# A minibinder against a Flavonifractor BclA domain, mutation by mutation

Our starting design was a 77-residue minibinder of three helices, two of which lay across the strands of its target, a BclA C-terminal domain-containing protein from Flavonifractor.

Starting design: SEEIIKAIISEGLQSMQRVVNDARRTKDKELFRHQLRHARGMAKNIRLALDEVPEEDVRHLIRRVESVERQIEELAQ

Target: MVVFPDVTDPTGQITQASPTVIALEPGYYLISYKVSAVFRQANYMQVTPSYNGTTHLETGIYFAVSTAGGSAAGSSFLILRAPAATTFTLTYSGSGDAVDGEINLTILKLRRAL

This is the structural model for those sequences.
């Protein structure tokens, strides 16, 4: 839900519009993200990217912890083609609440033309 | 930059391998199916990212993604 991206684009093509939303100007982007959490019980967690007006399950992560007090981490990356300006968000879904959750996000604008 | 892209690919391969290893030990059929779907998605994204770097600079990474893709197909049988 809340993301803490390391925004490195001084040209303004990548901006954080709110704590949960990244704004992207048209172009190709490589987006890498890592999610970690500690669970009070056995749990499943799904994190799903949304961009270009829809969810993209194929670029998400799904991981599980089989014991109480266990920690889990997952990471994934995607190539995002933004033919027009878009937002990028990550949505959490799980069987229970996680504690001490952390999301790290790295975004790189690629040289590839639309 | 090329170095950042290669670092992200390398981390993605580590994550993809971990998902495959977890799937080998997974008894829950629904979780197993999700793990395989996730691993296949990671492979697709790794292949797309590899297109951003000259092939001679990433031959080792290409071989690694091919190896993990074979593991995925073995599990899916």
């Amino acid at each position: 839900m809340v993301v803490f991206p390391d925004v490195t684009d001084p040209t303004g093509q990548i901006t954080q519009a709110s704590p949960t939303v990244i704004a992207l100007e048209p172009g190709y982007y490589l987006i890498s993200y890592k999610v970690s959490a500690v669970f009070r019980q056995a749990n499943y967690m799904q994190v799903t990217p949304s961009y270009n007006g829809t969810t993209h399950l194929e670029t998400g992560i799904y991981f599980a912890v089989s014991t109480a007090g266990g920690s889990a981490a997952g990471s994934s990356f995607l190539i995002l083609r933004a033919p027009a300006a878009t937002t990028f968000t990550l949505t959490y879904s799980g069987s229970g609440d996680a504690v001490d959750g952390e999301i790290n996000l790295t975004i790189l604008k690629l040289r590839r033309a639309l | 930059s090329e170095e950042i892209i290669k670092a992200i690919i390398s981390e993605g391969l580590q994550s993809m391998q971990r998902v495959v290893n977890d799937a080998r030990r997974t008894k829950d059929k629904e979780l197993f199916r999700h793990q395989l779907r996730h691993a296949r998605g990671m492979a697709k994204n790794i292949r797309l990212a590899l297109d951003e770097v000259p092939e001679e600079d990433v031959r080792h990474l290409i071989r690694r993604v091919e190896s993990v893709e074979r593991q995925i197909e073995e599990l899916a049988q």

All structures and outcomes here came from computed models assessed at the interface, not from measurements.

On the binder's first helix, Ile5 and Ile8 rested around the target's Leu30, while Glu11 formed a salt bridge with target Lys34 and Ser15 a hydrogen bond with target Ser75. On the second, Leu31 and His34 leaned on target Tyr62, and His38 and Asn45 hydrogen-bonded to the target backbone. Further along, Ile46, Leu48 and Ala49 covered the target's Phe77 and Ile79, and Glu52 paired with its Arg112.

## 1. His34→Leu

In the His34→Leu variant, predicted recognition of the target about equalled that of the starting design, which remained the incumbent. Histidine had rested against target Tyr62, whereas leucine only grazed it. New contacts elsewhere, with the target's Gly60 and Ile79, may have compensated.

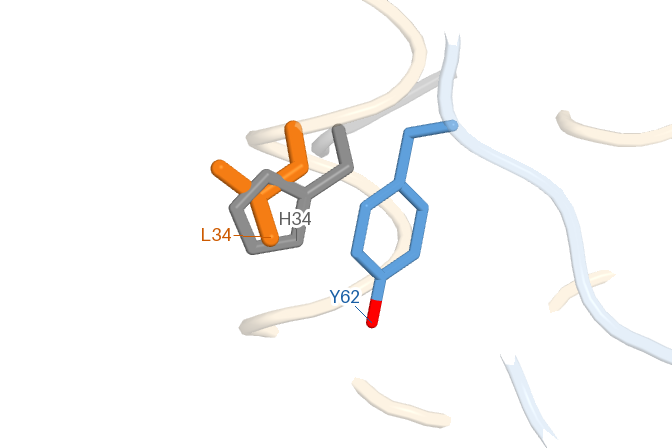
His34→Leu beside target Tyr62, with the old side chain gray, the new one orange and the target residue blue. Each close-up shows one of several predicted models, with close polar atoms joined by dashes; the description keeps to bonds found in a majority of the models.

## 2. Glu30→Asp, His34→Leu and Glu74→Arg

When the binder acquired Glu30→Asp, His34→Leu and Glu74→Arg, the modelled complex was about as stable as before, so the incumbent stayed. Binder positions 30 and 74 had no lasting target contact before or after. This time Leu34 did settle against target Tyr62, suggesting that either side chain could serve there.

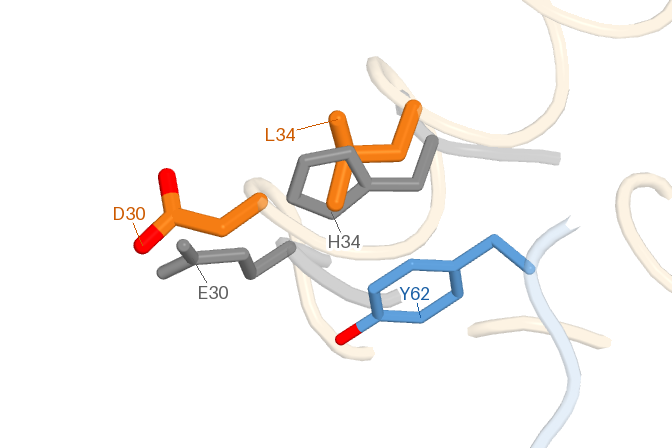
His34→Leu and Glu30→Asp, shown with target Tyr62.

## 3. His34→Leu and Val53→Phe

Next came His34→Leu with Val53→Phe: predicted binding held, and neither was kept. Leu34 again met target Tyr62, while binder position 53, in a loop, engaged nothing on the target. The binder's Asn45 traded its backbone hydrogen bond from target Phe77 to Ile79.

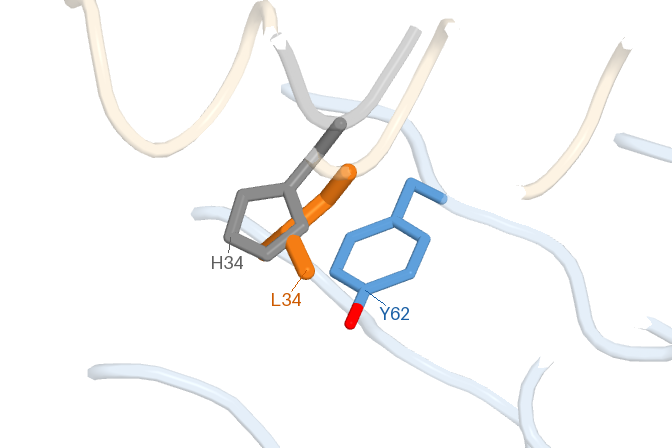
His34→Leu, shown with target Tyr62.

## 4. Asn45→Gln and Val65→Leu

Under Asn45→Gln and Val65→Leu, predicted binding was better, giving us a new incumbent. Asn45 had bonded to the backbone of target Phe77. Glutamine, one methylene longer, bonded to that of Ile79 instead, kept the packing against the target's Phe77 and Leu78, and reached its Thr59. Binder Leu31 also picked up target Ala64. Position 65, on the third helix, lay outside the interface, so glutamine's reach seemed the likelier cause, though it was not isolated.

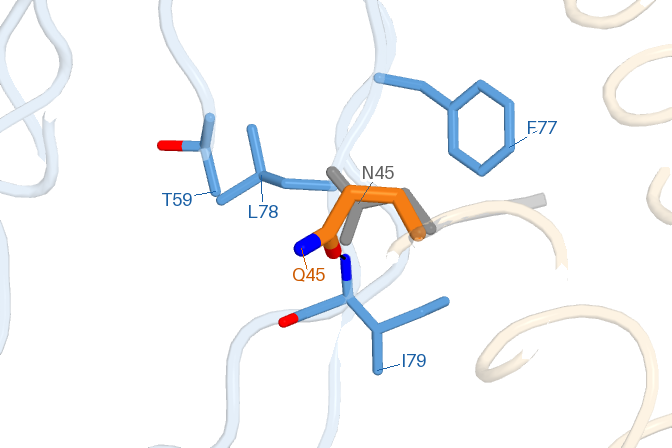
Asn45→Gln among target Thr59, Phe77, Leu78 and Ile79.

## 5. Ile8→Ala, Glu11→Lys and Leu48→Val

With Ile8→Ala, Glu11→Lys and Leu48→Val made in this binder, predicted binding went down sharply. No reliable pose emerged, so only the old contacts could guide us. The smaller side chains may have lost packing against the target's Leu30, Phe77 and Ile79, and lysine put a like charge where glutamate had paired with target Lys34.

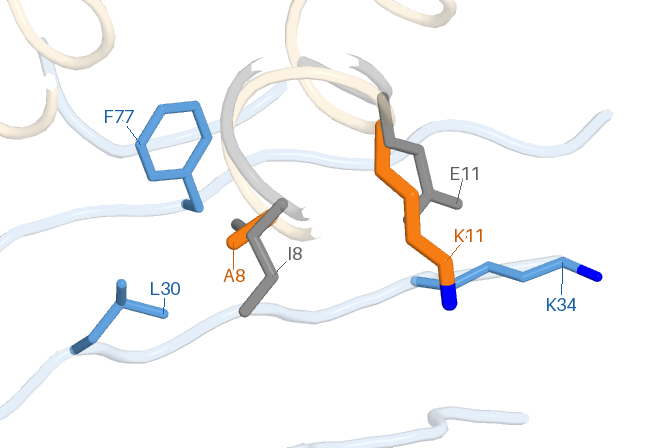
Ile8→Ala and Glu11→Lys with target Leu30, Lys34 and Phe77.

## 6. Ile8→Ala, Met16→Leu and Gln45→Asn

Once Ile8→Ala, Met16→Leu and Gln45→Asn were introduced, binding was expected to decrease relative to the incumbent. Ala8 still touched target Leu30 but lost Phe77. Asn45 gave up target Thr59 and returned its hydrogen bond to the Phe77 backbone. Binder position 16 made no steady contact, so either shortening, or both, could have been responsible.

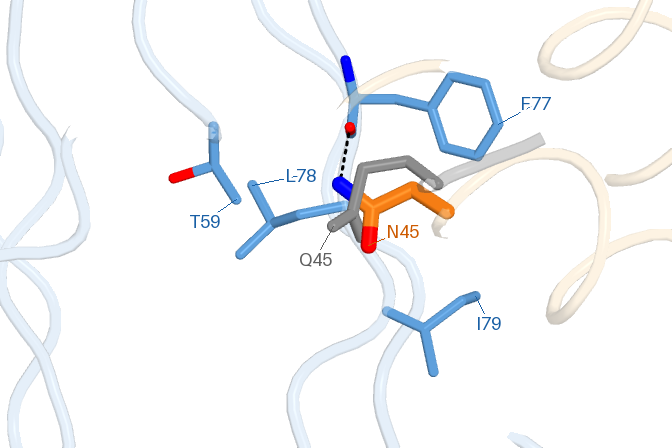
Gln45→Asn among target Thr59, Phe77, Leu78 and Ile79.

## 7. Leu31→Phe and Ala49→Val

In the Leu31→Phe, Ala49→Val variant, predicted recognition was far poorer than in the incumbent, and the binder could not be placed with confidence. Leu31 had sat against target Ala64, and Ala49 against target Phe77 and Ile79. Alanine lets a helix approach closely, and added bulk at either site may have pushed the surfaces apart.

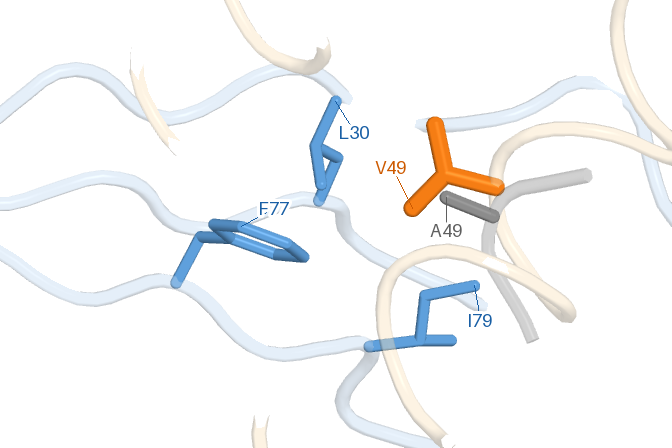
Ala49→Val with target Leu30, Phe77 and Ile79.

## 8. Ser10→Ala, His38→Gln and Val53→Phe

When the binder acquired Ser10→Ala, His38→Gln and Val53→Phe, the modelled complex was more stable, and all three were carried forward. His38 had bonded to the backbone of target Gly60, in a loop. Gln38 bonded to that of target Tyr62, in a strand, while staying against Ile61. Binder Met42 also gained contact with target Ser76. Positions 10 and 53 had no steady target contacts, which pointed toward the flexible amide without proving its role.

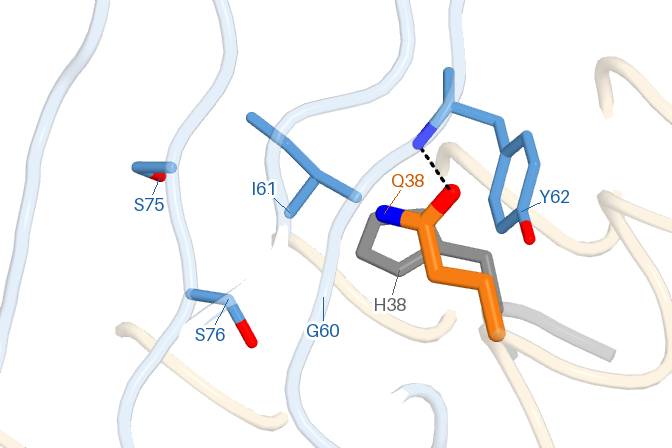
His38→Gln with target Gly60, Ile61, Tyr62, Ser75 and Ser76.

## 9. Ile8→Thr

Then it was the turn of Ile8→Thr: predicted binding improved, and this variant became the incumbent. Threonine met the target's Leu30 and Phe77 just as isoleucine had, so the contacts did not explain the gain. Perhaps a smaller, more polar side chain that was still branched fitted more comfortably.

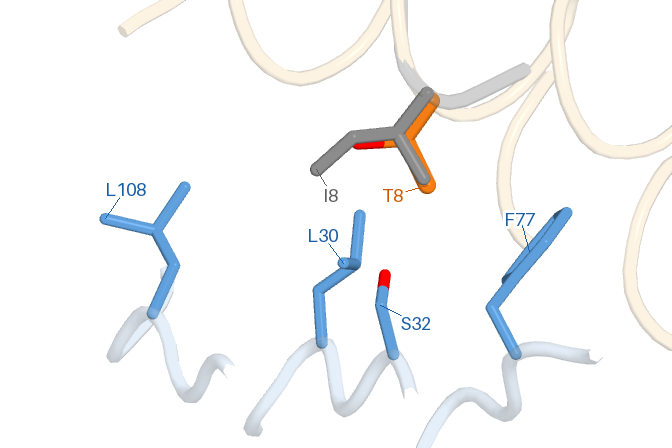
Ile8→Thr with target Leu30, Ser32, Phe77 and Leu108.

## 10. Ser15→Asn and Gln35→Phe

Under Ser15→Asn and Gln35→Phe, predicted binding was essentially unaffected, and the incumbent stayed. Asn15 preserved the hydrogen bond to target Ser75. Phe35 reached the target's Tyr62 and Phe63, where glutamine had made no steady contact. However, the incumbent's hydrogen bond from binder Asp28 to target Tyr44 disappeared, possibly cancelling any benefit.

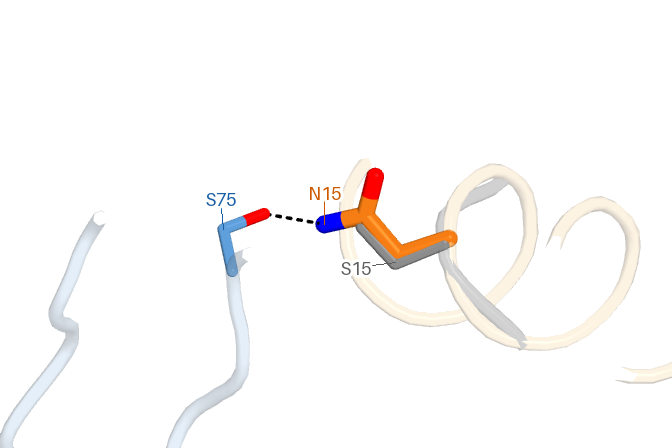
Ser15→Asn beside target Ser75.

## 11. Thr8→Ile, Gln38→His and Gln45→Asn

With Thr8→Ile, Gln38→His and Gln45→Asn made together, predicted binding went down steeply, and no trustworthy pose remained. These reversions replaced the threonine beside target Leu30 and Phe77, and both glutamines that bonded to the target backbone. Yet the starting design had docked with the same three residues, so contacts alone did not explain so large a fall.

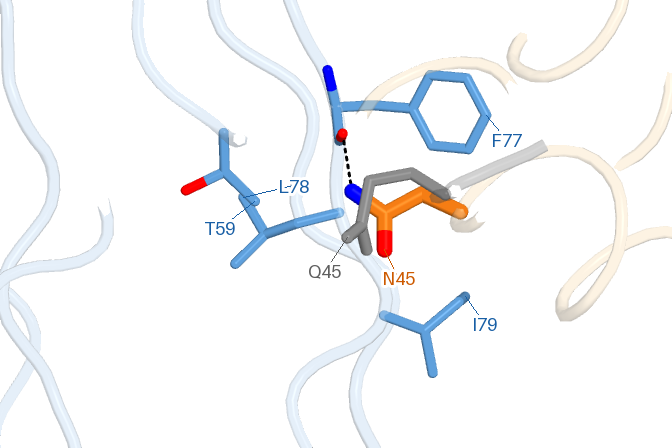
Gln45→Asn with target Thr59, Phe77, Leu78 and Ile79.

## 12. Gln38→His

Once Gln38→His was considered alone, binding was expected to decrease relative to the incumbent. Histidine stayed against target Ile61 but moved its backbone hydrogen bond from Tyr62 back to Gly60, and binder Asp28 lost target Tyr44. This variant isolated the preference for glutamine, plausibly because its amide was better placed to bond to the strand.

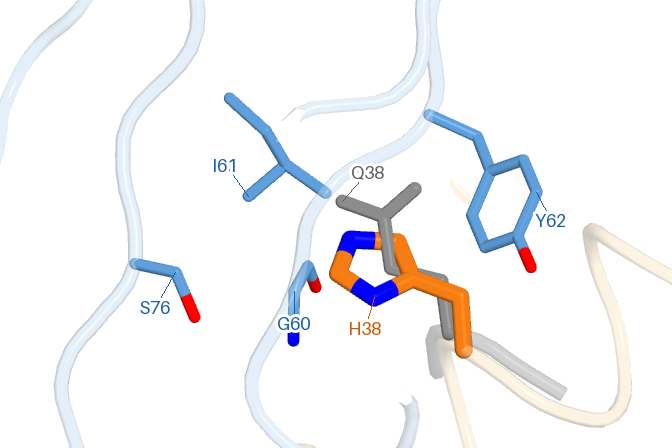
Gln38→His with target Gly60, Ile61, Tyr62 and Ser76.

## 13. Glu11→Val and Asp28→Leu

In the Glu11→Val, Asp28→Leu variant, predicted recognition was poorer than in the incumbent. The salt bridge to target Lys34 and the hydrogen bond to target Tyr44 both vanished, and neither hydrophobic replacement found a partner. Binder Ser15 also lost target Ser75, and binder Leu31 left Tyr44. The cost could not be assigned to either mutation alone.

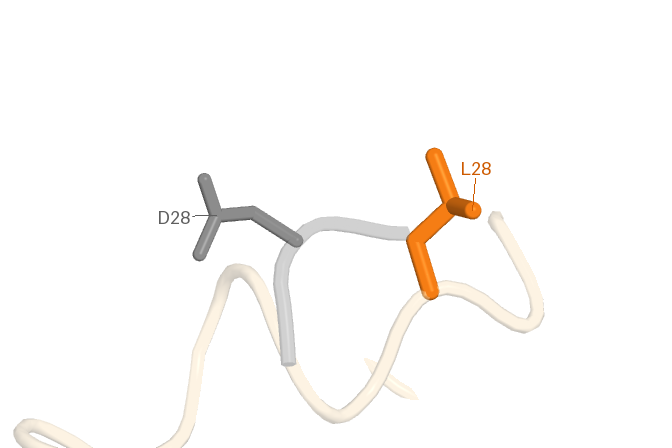
Asp28→Leu, with the old binder laid onto the new pose and no target residue near enough to draw.

## 14. Met42→Phe

When the binder acquired Met42→Phe, the modelled complex was about as stable as before, and methionine was retained. Both side chains lay against target Ser76. Binder Glu52 gained packing with target Arg112, while contacts with the target's Ser75 and Tyr44 were lost, suggesting that those were not indispensable.

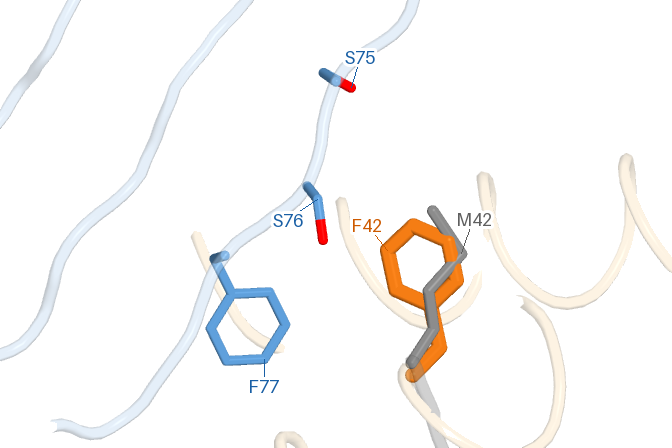
Met42→Phe with target Ser75, Ser76 and Phe77.

## 15. Ile9→Met and Asp28→Ile

Next came Ile9→Met with Asp28→Ile: predicted binding worsened greatly, leaving the pose uncertain. Ile9 had only brushed target Phe77, and isoleucine could not replace Asp28's hydrogen bond to target Tyr44. Other variants had lost that bond harmlessly, so crowding by methionine or a disturbed binder loop may have mattered more.

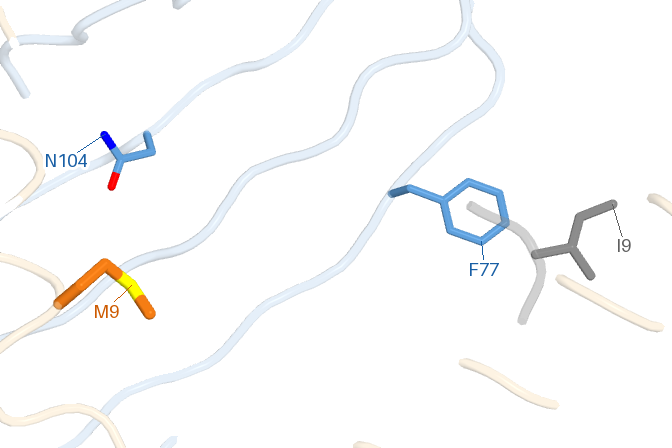
Ile9→Met with target Phe77 and Asn104, the variant laid onto the earlier design's pose.

## 16. Thr8→Phe and Leu48→Arg

Under Thr8→Phe and Leu48→Arg, predicted binding was far worse. Phe8 kept target Leu30 and reached Ser32 and Thr106, but left Phe77. Arg48 stayed against target Ile79 and added a hydrogen bond to its backbone. New contacts were evidently not enough: the ring may have been too bulky, or the charge poorly suited to a hydrophobic neighbor.

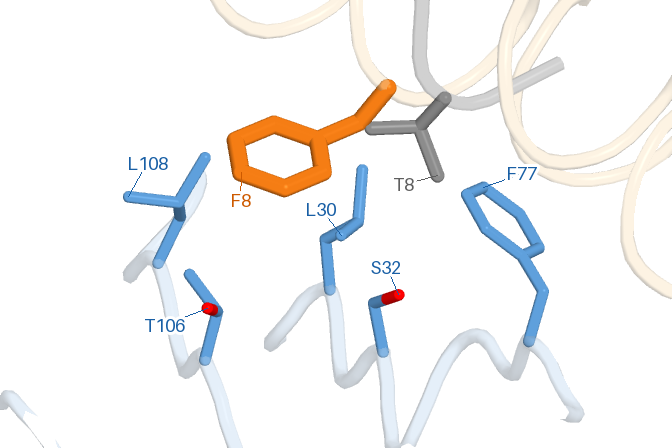
Thr8→Phe with target Leu30, Ser32, Phe77, Thr106 and Leu108.

## 17. Ser15→Asn

With Ser15→Asn made alone, predicted binding stayed about level, and serine was retained. Both small polar side chains hydrogen-bonded to target Ser75. An added contact between binder Arg37 and target Leu57 brought no clear benefit.

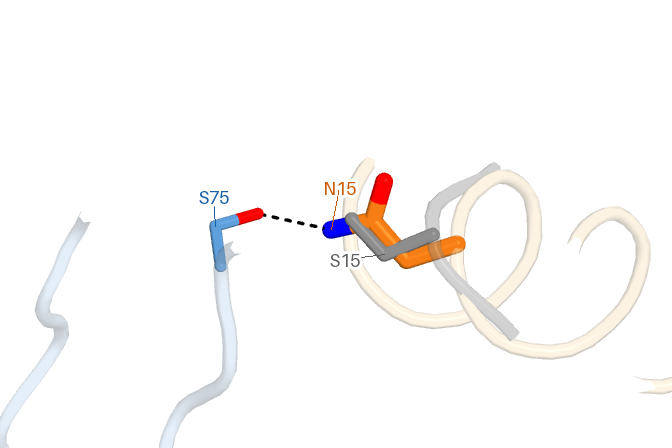
Ser15→Asn with target Ser75.

## The resulting design and what the target asks for

The best design overall was variant 9: SEEIIKATIAEGLQSMQRVVNDARRTKDKELFRHQLRQARGMAKQIRLALDEFPEEDVRHLIRRLESVERQIEELAQ

It carried Ile8→Thr, Ser10→Ala, His38→Gln, Asn45→Gln, Val53→Phe and Val65→Leu. Its interface was confidently modelled, and its predicted binding was far better than the starting design's.

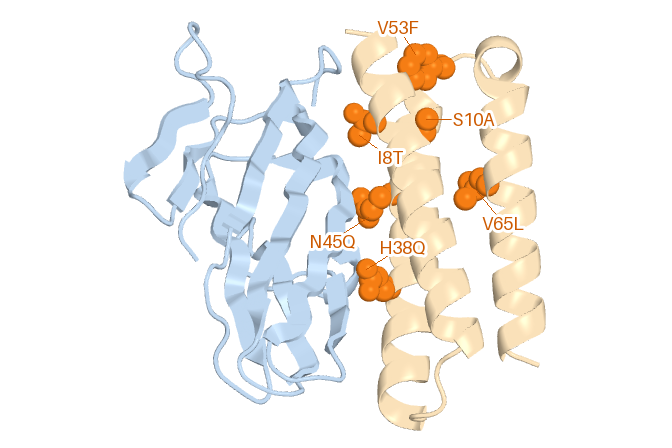
The whole final complex, with the target pale blue, the binder pale orange and the side chains that differ from the start as orange spheres.

So what did the predictions favor? First, glutamines at binder positions 38 and 45, which lay against the target's side chains while bonding to its backbone at Tyr62 and Ile79. The evidence was direct for position 38 and circumstantial for 45. Second, they favored compact coverage of the target's hydrophobic Leu30, Phe77 and Ile79, with threonine at binder position 8, supported by Ile5, Ile46, Leu48 and the small Ala49.

Around this core, the favored design kept the acidic Glu11 and Asp28 opposite the target's Lys34 and Tyr44, and Leu31 against its Tyr44 and Tyr62. Other binder positions were more forgiving: 15 accepted serine or asparagine, 34 histidine or leucine, and 42 methionine or phenylalanine.

The predictions disfavored histidine at binder position 38. They also disfavored variants that removed those acids, enlarged positions 31 and 49, lengthened 9, replaced Leu48, or put alanine or phenylalanine at 8, although these mutations were seen only in combination.